The target was single-stranded DNA-binding protein from Pseudomonadota.

Target sequence: MASGFQTFVGSGNLTRDAESRQVGEAEVAKYSIAINGRKDRVLFLDCEQWRPGGVLPYLTKGTSVIVQGELELQTWEKDGQQRSKMVLNVNRLQLNGGRPKRDEAEEFAEFSR

Starting binder: MNEFLEEALEQFLEEAREEYDDPEELAEVERQLREAFEAGDEAINEEDGANNFGFLINRIPGEPPLILIADDDDSSEAFQEALMEYLERLAQ

This is the structural model for those sequences.
């Protein structure tokens, strides 16, 4: 049987304010993040986040986030041509790369050094 | 490990336990998941200013898992090409 897991984890900065729209009864946030490597390398990743809730007001240009989700190749037709792009369907988002609660011990160790 | 990554890892481990009945396959998937998330955590903690990263875990049947992490020596073009090739094969 074919089996597999797919996840993408990345951190980056929003390139512009997130846009939202209503699809049925659900709200969908759409945004793009710039994932910067060293030496000016950049990957631009389009993201969709369903039911963003309270995080939406914080998804503004320049905001730093860590995202986890599943990559999808979206396809559509325009003027008789097929078009496609890579989109991250966001499952989890954290603002400003915040510290996990388990990092209390790790943070303490850093402080004690 | 970063709490965000820890929570994500735990969710994937739970999904793996529900999807794989074979203990040997499950153990290997769990090992690969832990390895990928540890690599991602390590990338986020590098001192030389590269605070952004990306990686992908997947298993295409008959192929080794694909783990991609952006760093100083990788071209962003190569990283994007690998992602597109993977997504195209997945769509088949």
């Amino acid at each position: 049987m074919a089996s597999g897991f797919q996840t993408f984890v990345g951190s980056g900065n929003l390139t512009r304010d997130a846009e939202s729209r209503q699809v049925g009864e659900a709200e969908v946030a759409k945004y793009s993040i710039a994932i910067n490597g060293r030496k000016d390398r950049v990957l631009f990743l389009d993201c969709e986040q369903w039911r963003p809730g309270g995080v939406l007001p914080y998804l503004t240009k320049g905001t730093s986030v860590i995202v986890q989700g599943e990559l999808e190749l979206q396809t559509w037709e325009k003027d008789g041509q097929q078009r496609s792009k890579m989109v991250l369907n966001v499952n989890r988002l954290q603002l400003n790369g915040g510290r996990p609660k388990r990092d209390e011990a790790e943070e303490f160790a850093e402080f004690s050094r | 490990m970063n709490e965000f990554l820890e929570e994500a890892l735990e969710q994937f481990l739970e999904e793996a336990r529900e999807e794989y009945d074979d203990p040997e396959e499950l153990a290997e998937v769990e090992r690969q998941l832990r390895e990928a998330f540890e690599a991602g955590d390590e990338a986020i903690n590098e001192e030389d200013g590269a605070n952004n990263f990306g990686f992908l875990i997947n298993r295409i049947p008959g192929e080794p898992p694909l783990i991609l992490i952006a760093d100083d020596d990788d071209s962003s073009e190569a990283f994007q090409e690998a992602l597109m090739e993977y997504l195209e094969r997945l769509a088949q």

All structures and outcomes described here are model predictions, and none was tested experimentally.

The first step, E6W, left predicted binding essentially where it was, and the starting design remained the baseline. Neither glutamate nor tryptophan at this site in the binder's first helix held a lasting contact with the target, so the large ring apparently had nothing to engage.

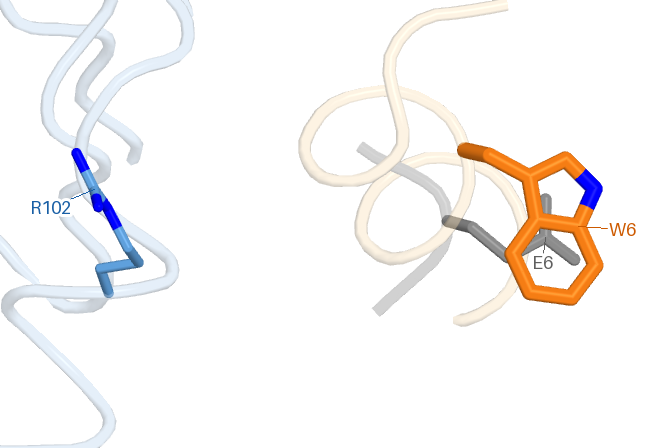
E6W near target R102, with the old side chain in gray, the new one in orange and target residues in blue. These views use one predicted model apiece and draw its polar contacts as dashes; the text follows the consensus of the predictions, so the two can differ.

Against the target, E3M+F4Y+L56S was predicted to perform worse than the baseline and was dropped. Binder E3 had been marginal, but F4 had rested against target I66, V67, Q68, R92, L93 and Q94, and L56, on the binder's first strand, against target Q6 and F8. The variant could not be placed reliably. Adding a hydroxyl to the ring or trading leucine for a small polar residue might each have spoiled a close fit.

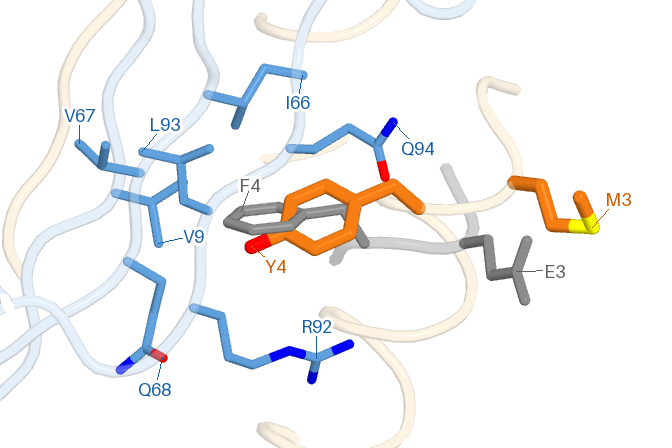
F4Y and E3M with target V9, I66, V67, Q68 and R92 to Q94.

The N2Y variant's modelled binding fell short of the baseline's, and it too was discarded. Binder N2, just ahead of the first helix, had only grazed target I66 and Q94. Such light contact did not explain why tyrosine left the binding mode uncertain.

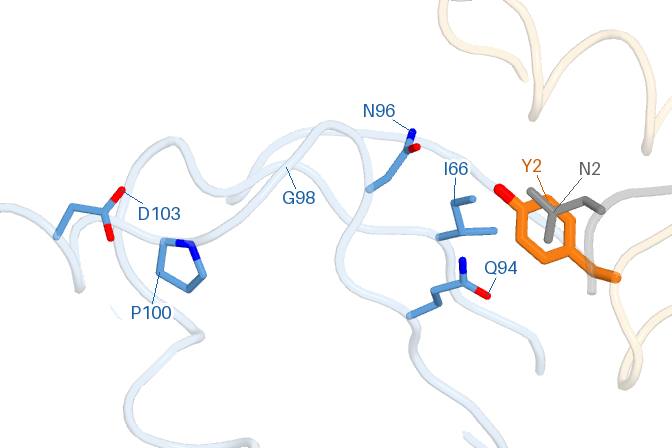
N2Y with target I66, Q94 and N96.

L5Y+P61L pushed predicted binding downward and was not kept. Binder L5 had brushed target V9, while P61, in the loop after the first strand, had touched target A2. With no dependable structure for the variant, added bulk could not be separated from the loss of proline's rigidity.

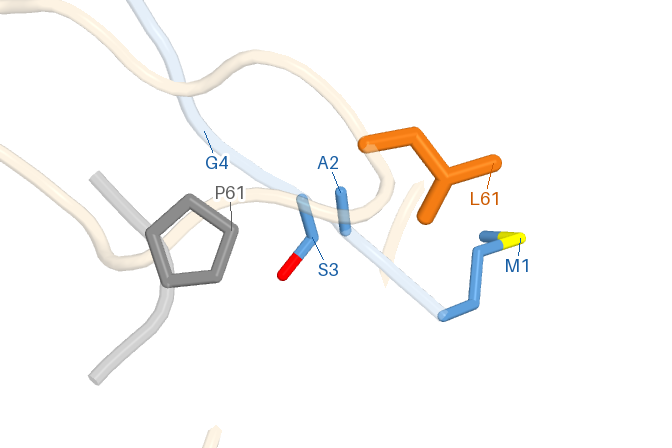
P61L, overlaid on the earlier pose, with target M1 to G4.

D74G+S76L performed better in the prediction and became the baseline. Both swaps lay in the binder's third helix. Position 74 kept its hydrogen bond to target R41, which used the binder's backbone and needed no aspartate. Serine 76 had touched target V42, whereas leucine reached R41 as well, plausibly burying more nonpolar surface. Elsewhere, binder N52 gained a hydrogen bond to the backbone of target N36, and binder D72 lost one to R41.

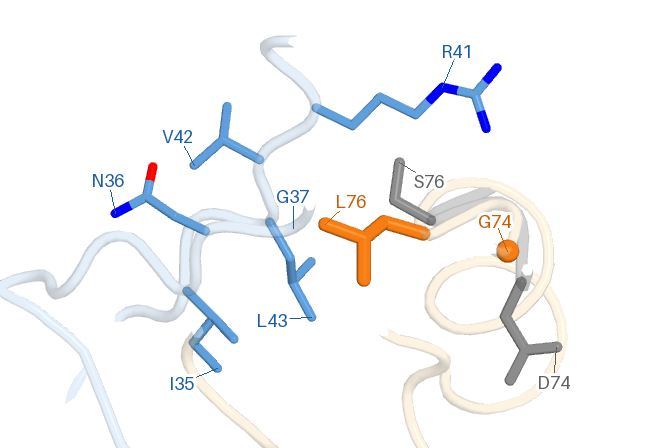
S76L and D74G with target R41, V42 and L43.

The computed binding of F53M+D73T+L87I fell far below the baseline, which stood. Binder F53 had lain along target V9, G10 and S11, pairing its backbone with S11. In the third helix, L87 had met target L71, E72 and M86, while D73 was peripheral. No convincing complex emerged, perhaps because the two hydrophobic replacements had unsuitable shapes.

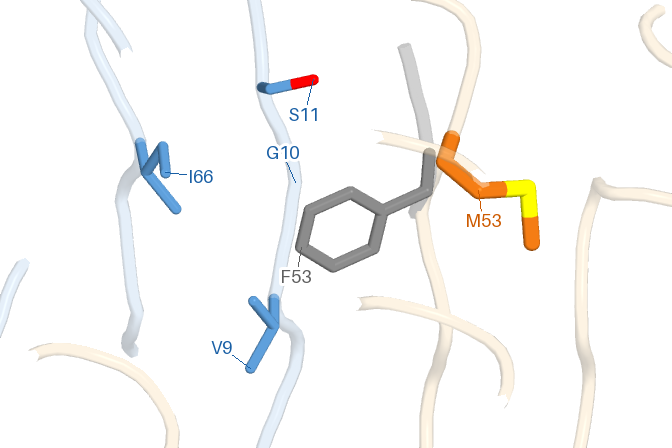
F53M with target V9, G10, S11 and I66.

F53H alone lowered predicted binding and was rejected. Histidine only skimmed target V9 to S11 and I35, N36 and R38, and the backbone pairing with S11 disappeared. Neighboring binder N52 also lost its bond to the target's N36 backbone. A smaller, more polar ring seemed unable to hold this loop against the target strand.

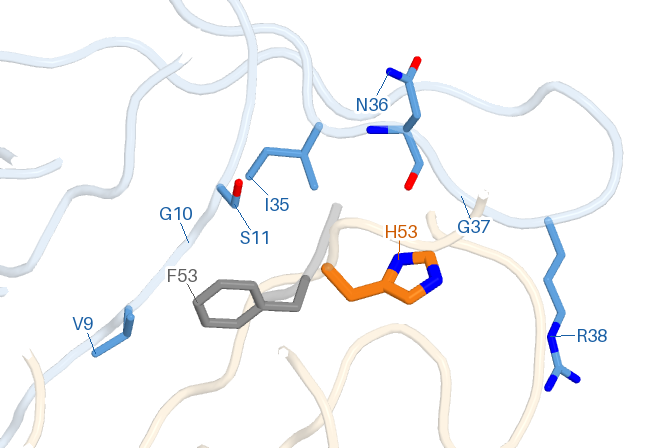
F53H with target V9 to S11 and I35 to R38.

A16K+I44K was predicted to perform far worse than the baseline and was set aside. Binder A16, in the first helix, had been close to target F5, and I44, in the second, had leaned on target I66. The variant had no trustworthy placement. Both swaps put charge beside hydrophobic groups, a likely penalty if the lysines were shielded from water.

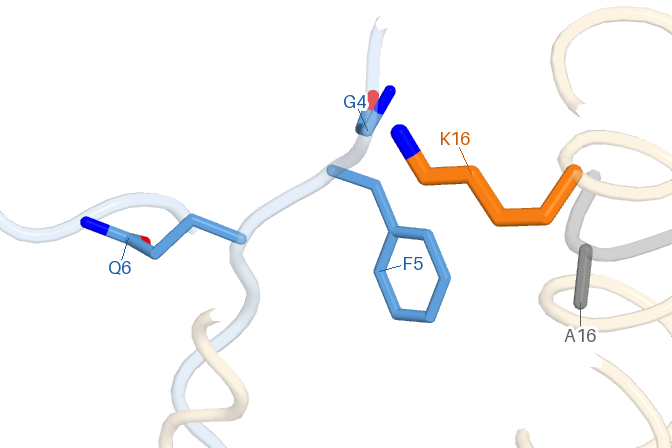
A16K, overlaid on the earlier pose, with target G4, F5 and Q6.

The L56K+R59E variant also trailed far behind in modelled binding and was dropped. Both sites belonged to the binder strand that paired with the target: L56 had contacted target Q6 and F8, and R59 had lain against target F5 while bonding to its backbone. The arrangement became uncertain, possibly because lysine suited the F8 surface poorly, though the charge reversal at 59 could also have contributed.

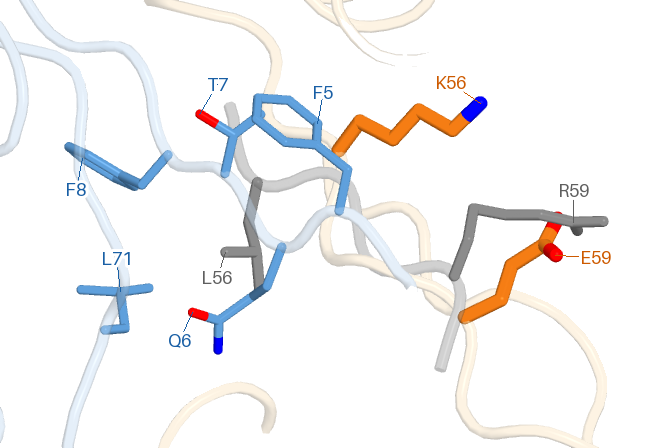
L56K and R59E with target F5 to F8 and L71.

E7Q+L56D+L87V drove predicted binding sharply downward, leaving the baseline in place. Binder E7 had by now only a faint contact with target R92. The other swaps placed a carboxylate beside target F8 and shortened the side chain facing target L71 and M86. These seemed likelier causes, but no reliable structure was available to decide.

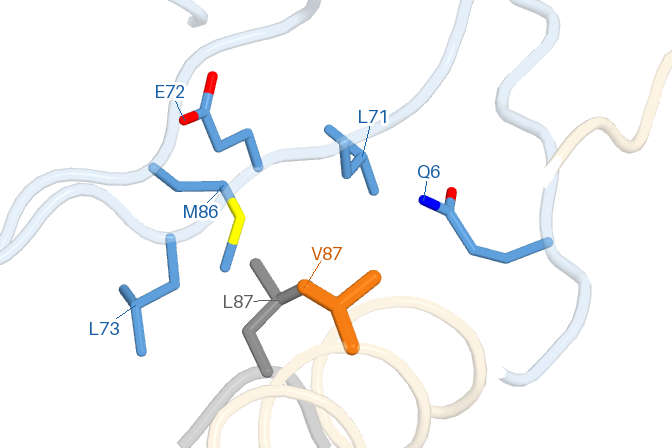
L87V with target Q6, L71 to L73 and M86.

F12Y+P61Y+S75Q fared worse in the model and was not adopted. Binder F12, in the first helix, had covered target F5, T7 and Q68, P61 had met target A2 and S3, and S75 had no regular partner. The variant's position was unresolved. Either the new hydroxyl at 12 or the bulkier, less constrained loop might have interfered.

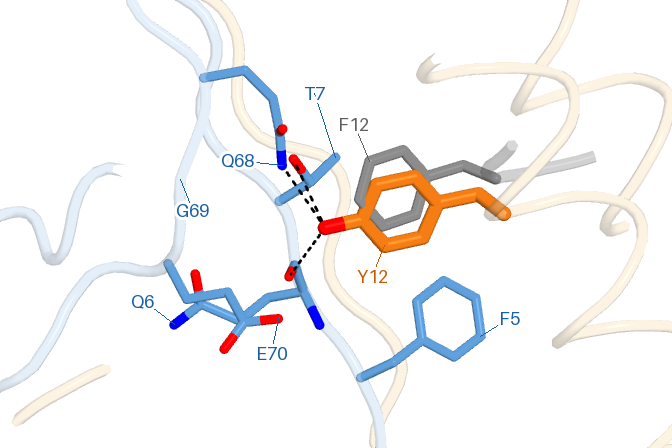
F12Y with target F5, T7 and Q68.

The expected binding of F4Y+N51K+P61G was far poorer than the baseline's, so it was discarded. It altered the binder ring seated among target I66 to Q68 and R92 to Q94, and loosened the loop beside target A2 and S3. It also put lysine where binder N51 had touched target R38, inviting repulsion. The complex was too uncertain to apportion the loss.

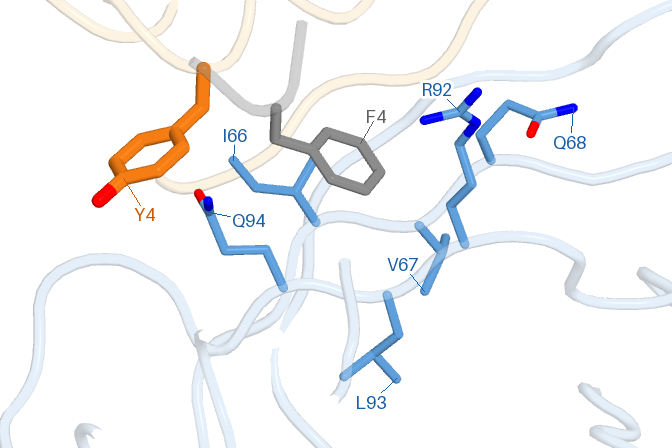
F4Y, overlaid on the earlier pose, with target I66 to Q68 and R92 to Q94.

N58V moved predicted binding upward and gave a new baseline. Like asparagine, valine only brushed target F5 and Q6. However, binder I57 gained contact with target T7, and binder F79 and Q80 with target L71 and L73, although some contacts around target G4 and F5 were lost. Valine favors β-strands, so it may have helped indirectly by steadying the binder's pairing strand.

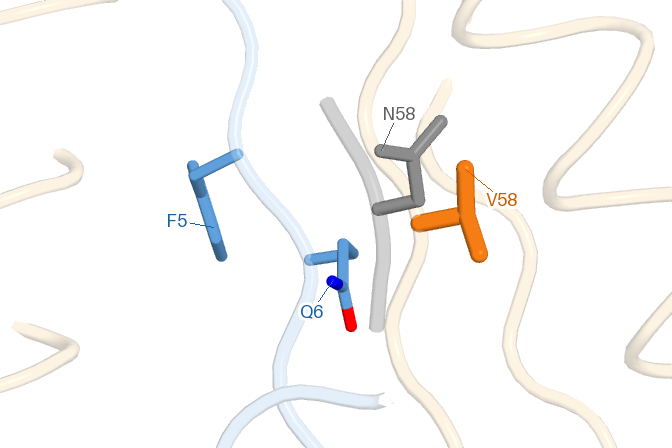
N58V with target F5 and Q6.

E19D+N52L+G54Q was computed to perform far worse and was rejected. Binder N52 had hydrogen-bonded to target S11 and N36, and leucine could not reproduce its side-chain bonds. Glutamine added bulk where G54 had sat near target F8 to G10 and I35, while E19 had only grazed target S3. No credible pose remained, perhaps reflecting lost bonds, crowding or both.

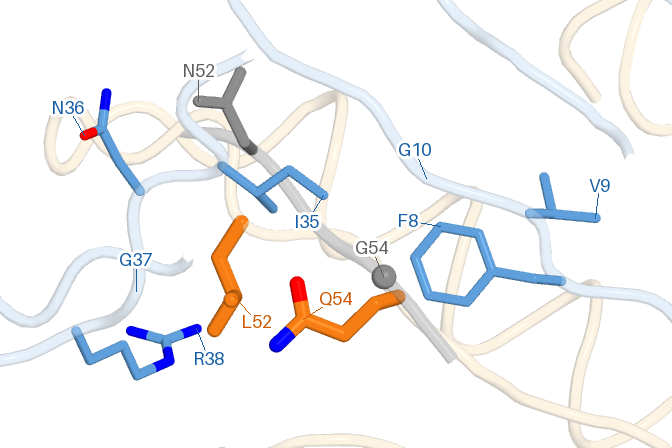
N52L and G54Q with target F8 to G10 and I35 to R38.

The F12L+I44L+R59H variant surpassed the baseline in predicted binding and replaced it. Binder position 12 exchanged contact with target Q68 for F5, keeping T7. L44 settled against target I66, which isoleucine had by then only skimmed. H59 lost arginine's bond to the target's S3 backbone but preserved the pairing with F5. Binder D71 also gained a salt bridge to target R41. Better hydrophobic fit was plausible, though no swap could be credited alone.

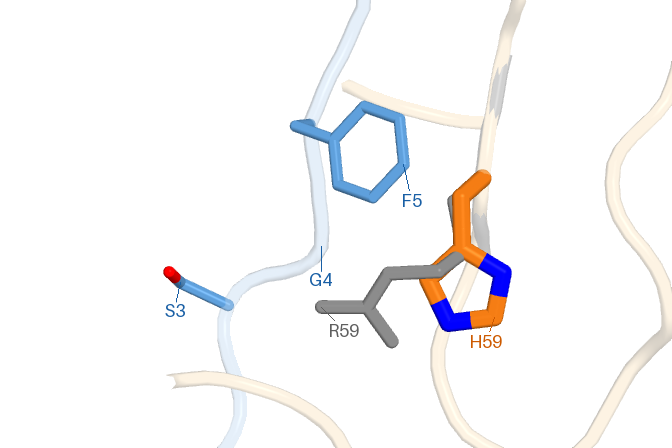
R59H with target S3, G4 and F5.

Q11E+P65L+E85A raised predicted binding again and was carried forward. In the binder's first helix, Q11 had hydrogen-bonded to target R92, and glutamate now lay against it and formed a salt bridge. L65 gained a glancing contact with target F5 that proline had lacked, and position 85 stayed clear of the target. The charge pair offered the most direct explanation, but was not tested separately.

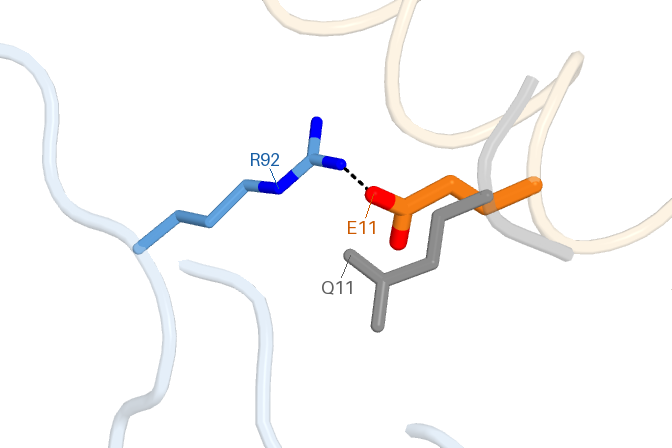
Q11E with target R92.

V58R+P61L+L83N performed far worse in the model and was dropped. The binder shifted on the target, with R58 now against target Q6 and L61 bonding to the S3 backbone instead of lying along A2 to G4. Binder L83 had contacted target Q6 and L71 to L73, whereas asparagine met L71 and M86, and binder F79 lost L71. A polar amide on this hydrophobic patch probably cost something, as might the removal of valine from the strand.

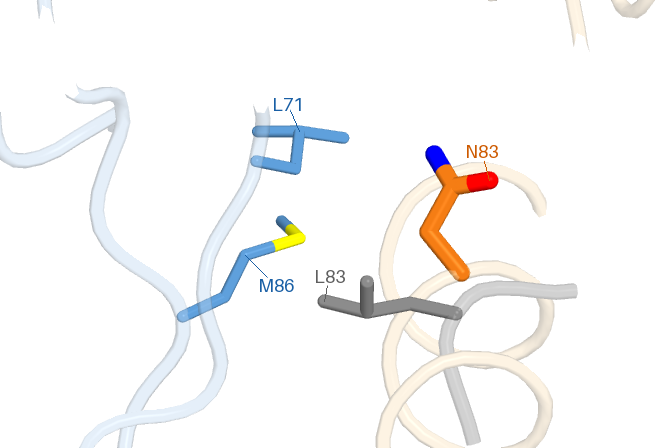
L83N with target L71 and M86, the old binder overlaid on the new pose.

The Q80T variant's predicted binding paralleled the baseline, which was retained. Both side chains reached target L73 from the binder's third helix, suggesting that the shorter one sufficed.

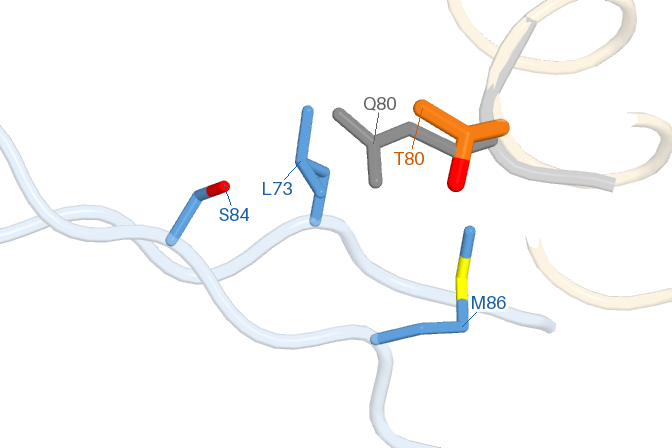
Q80T with target L73, S84 and M86.

H59F made essentially no difference to predicted binding and was not taken up. Either ring lay against target G4 and F5, and the backbone bond to F5 persisted, so greater hydrophobicity apparently added little.

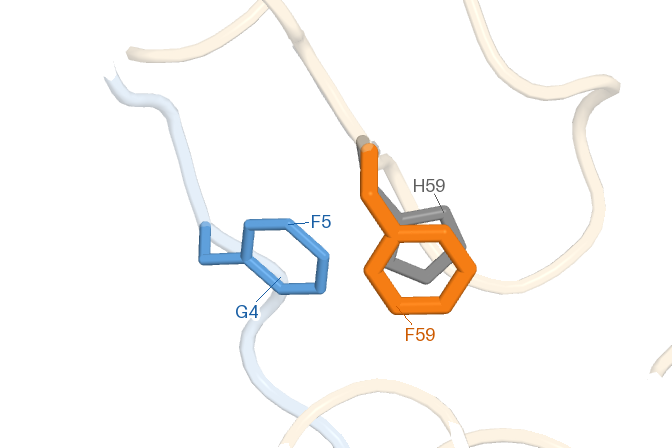
H59F with target G4 and F5.

The best design combined D74G+S76L, N58V, F12L+I44L+R59H and Q11E+P65L+E85A. It was predicted to bind far better than the starting design, with a confidently modelled interface.

Final binder: MNEFLEEALEELLEEAREEYDDPEELAEVERQLREAFEAGDEALNEEDGANNFGFLIVHIPGEPLLILIADDDGSLEAFQEALMAYLERLAQ

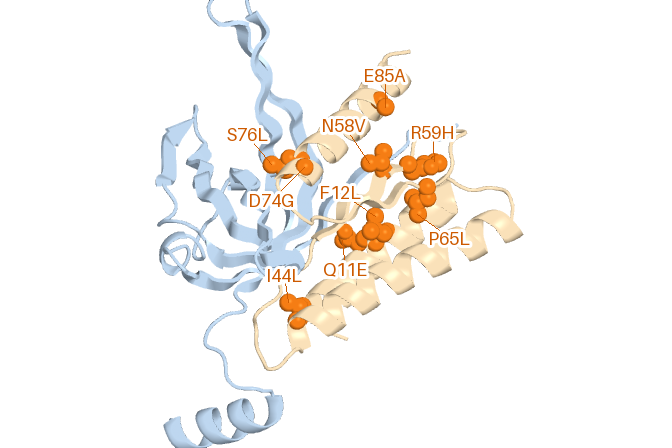
The final complex, with the target in pale blue, the binder in pale orange and side chains changed from the start as orange spheres.

Overall, the predictions favored a binder that paired its backbone with the target's strand, through F53, F55, I57 and H59 opposite target S11, V9, T7 and F5. Phenylalanine suited position 53, valine suited 58, and 59 accepted either ring tried. Hydrophobic binder residues flanked this pairing: F4 and L44 at target I66, L12 at F5, L56 and F79 at F8 and L71, L76 at L43, and L83 at L71 and L73. Polar recognition came from binder N52 at target N36, and from acidic E11 and D71 facing target R92, R38 and R41.

The predictions disfavored tyrosine at binder position 2 and histidine at 53. Less certainly, because these swaps came in combinations, they argued against tyrosine at 4, polar or charged residues at 44, 56 and 83, β-branched residues at 87, and replacing N52, G54 or P61.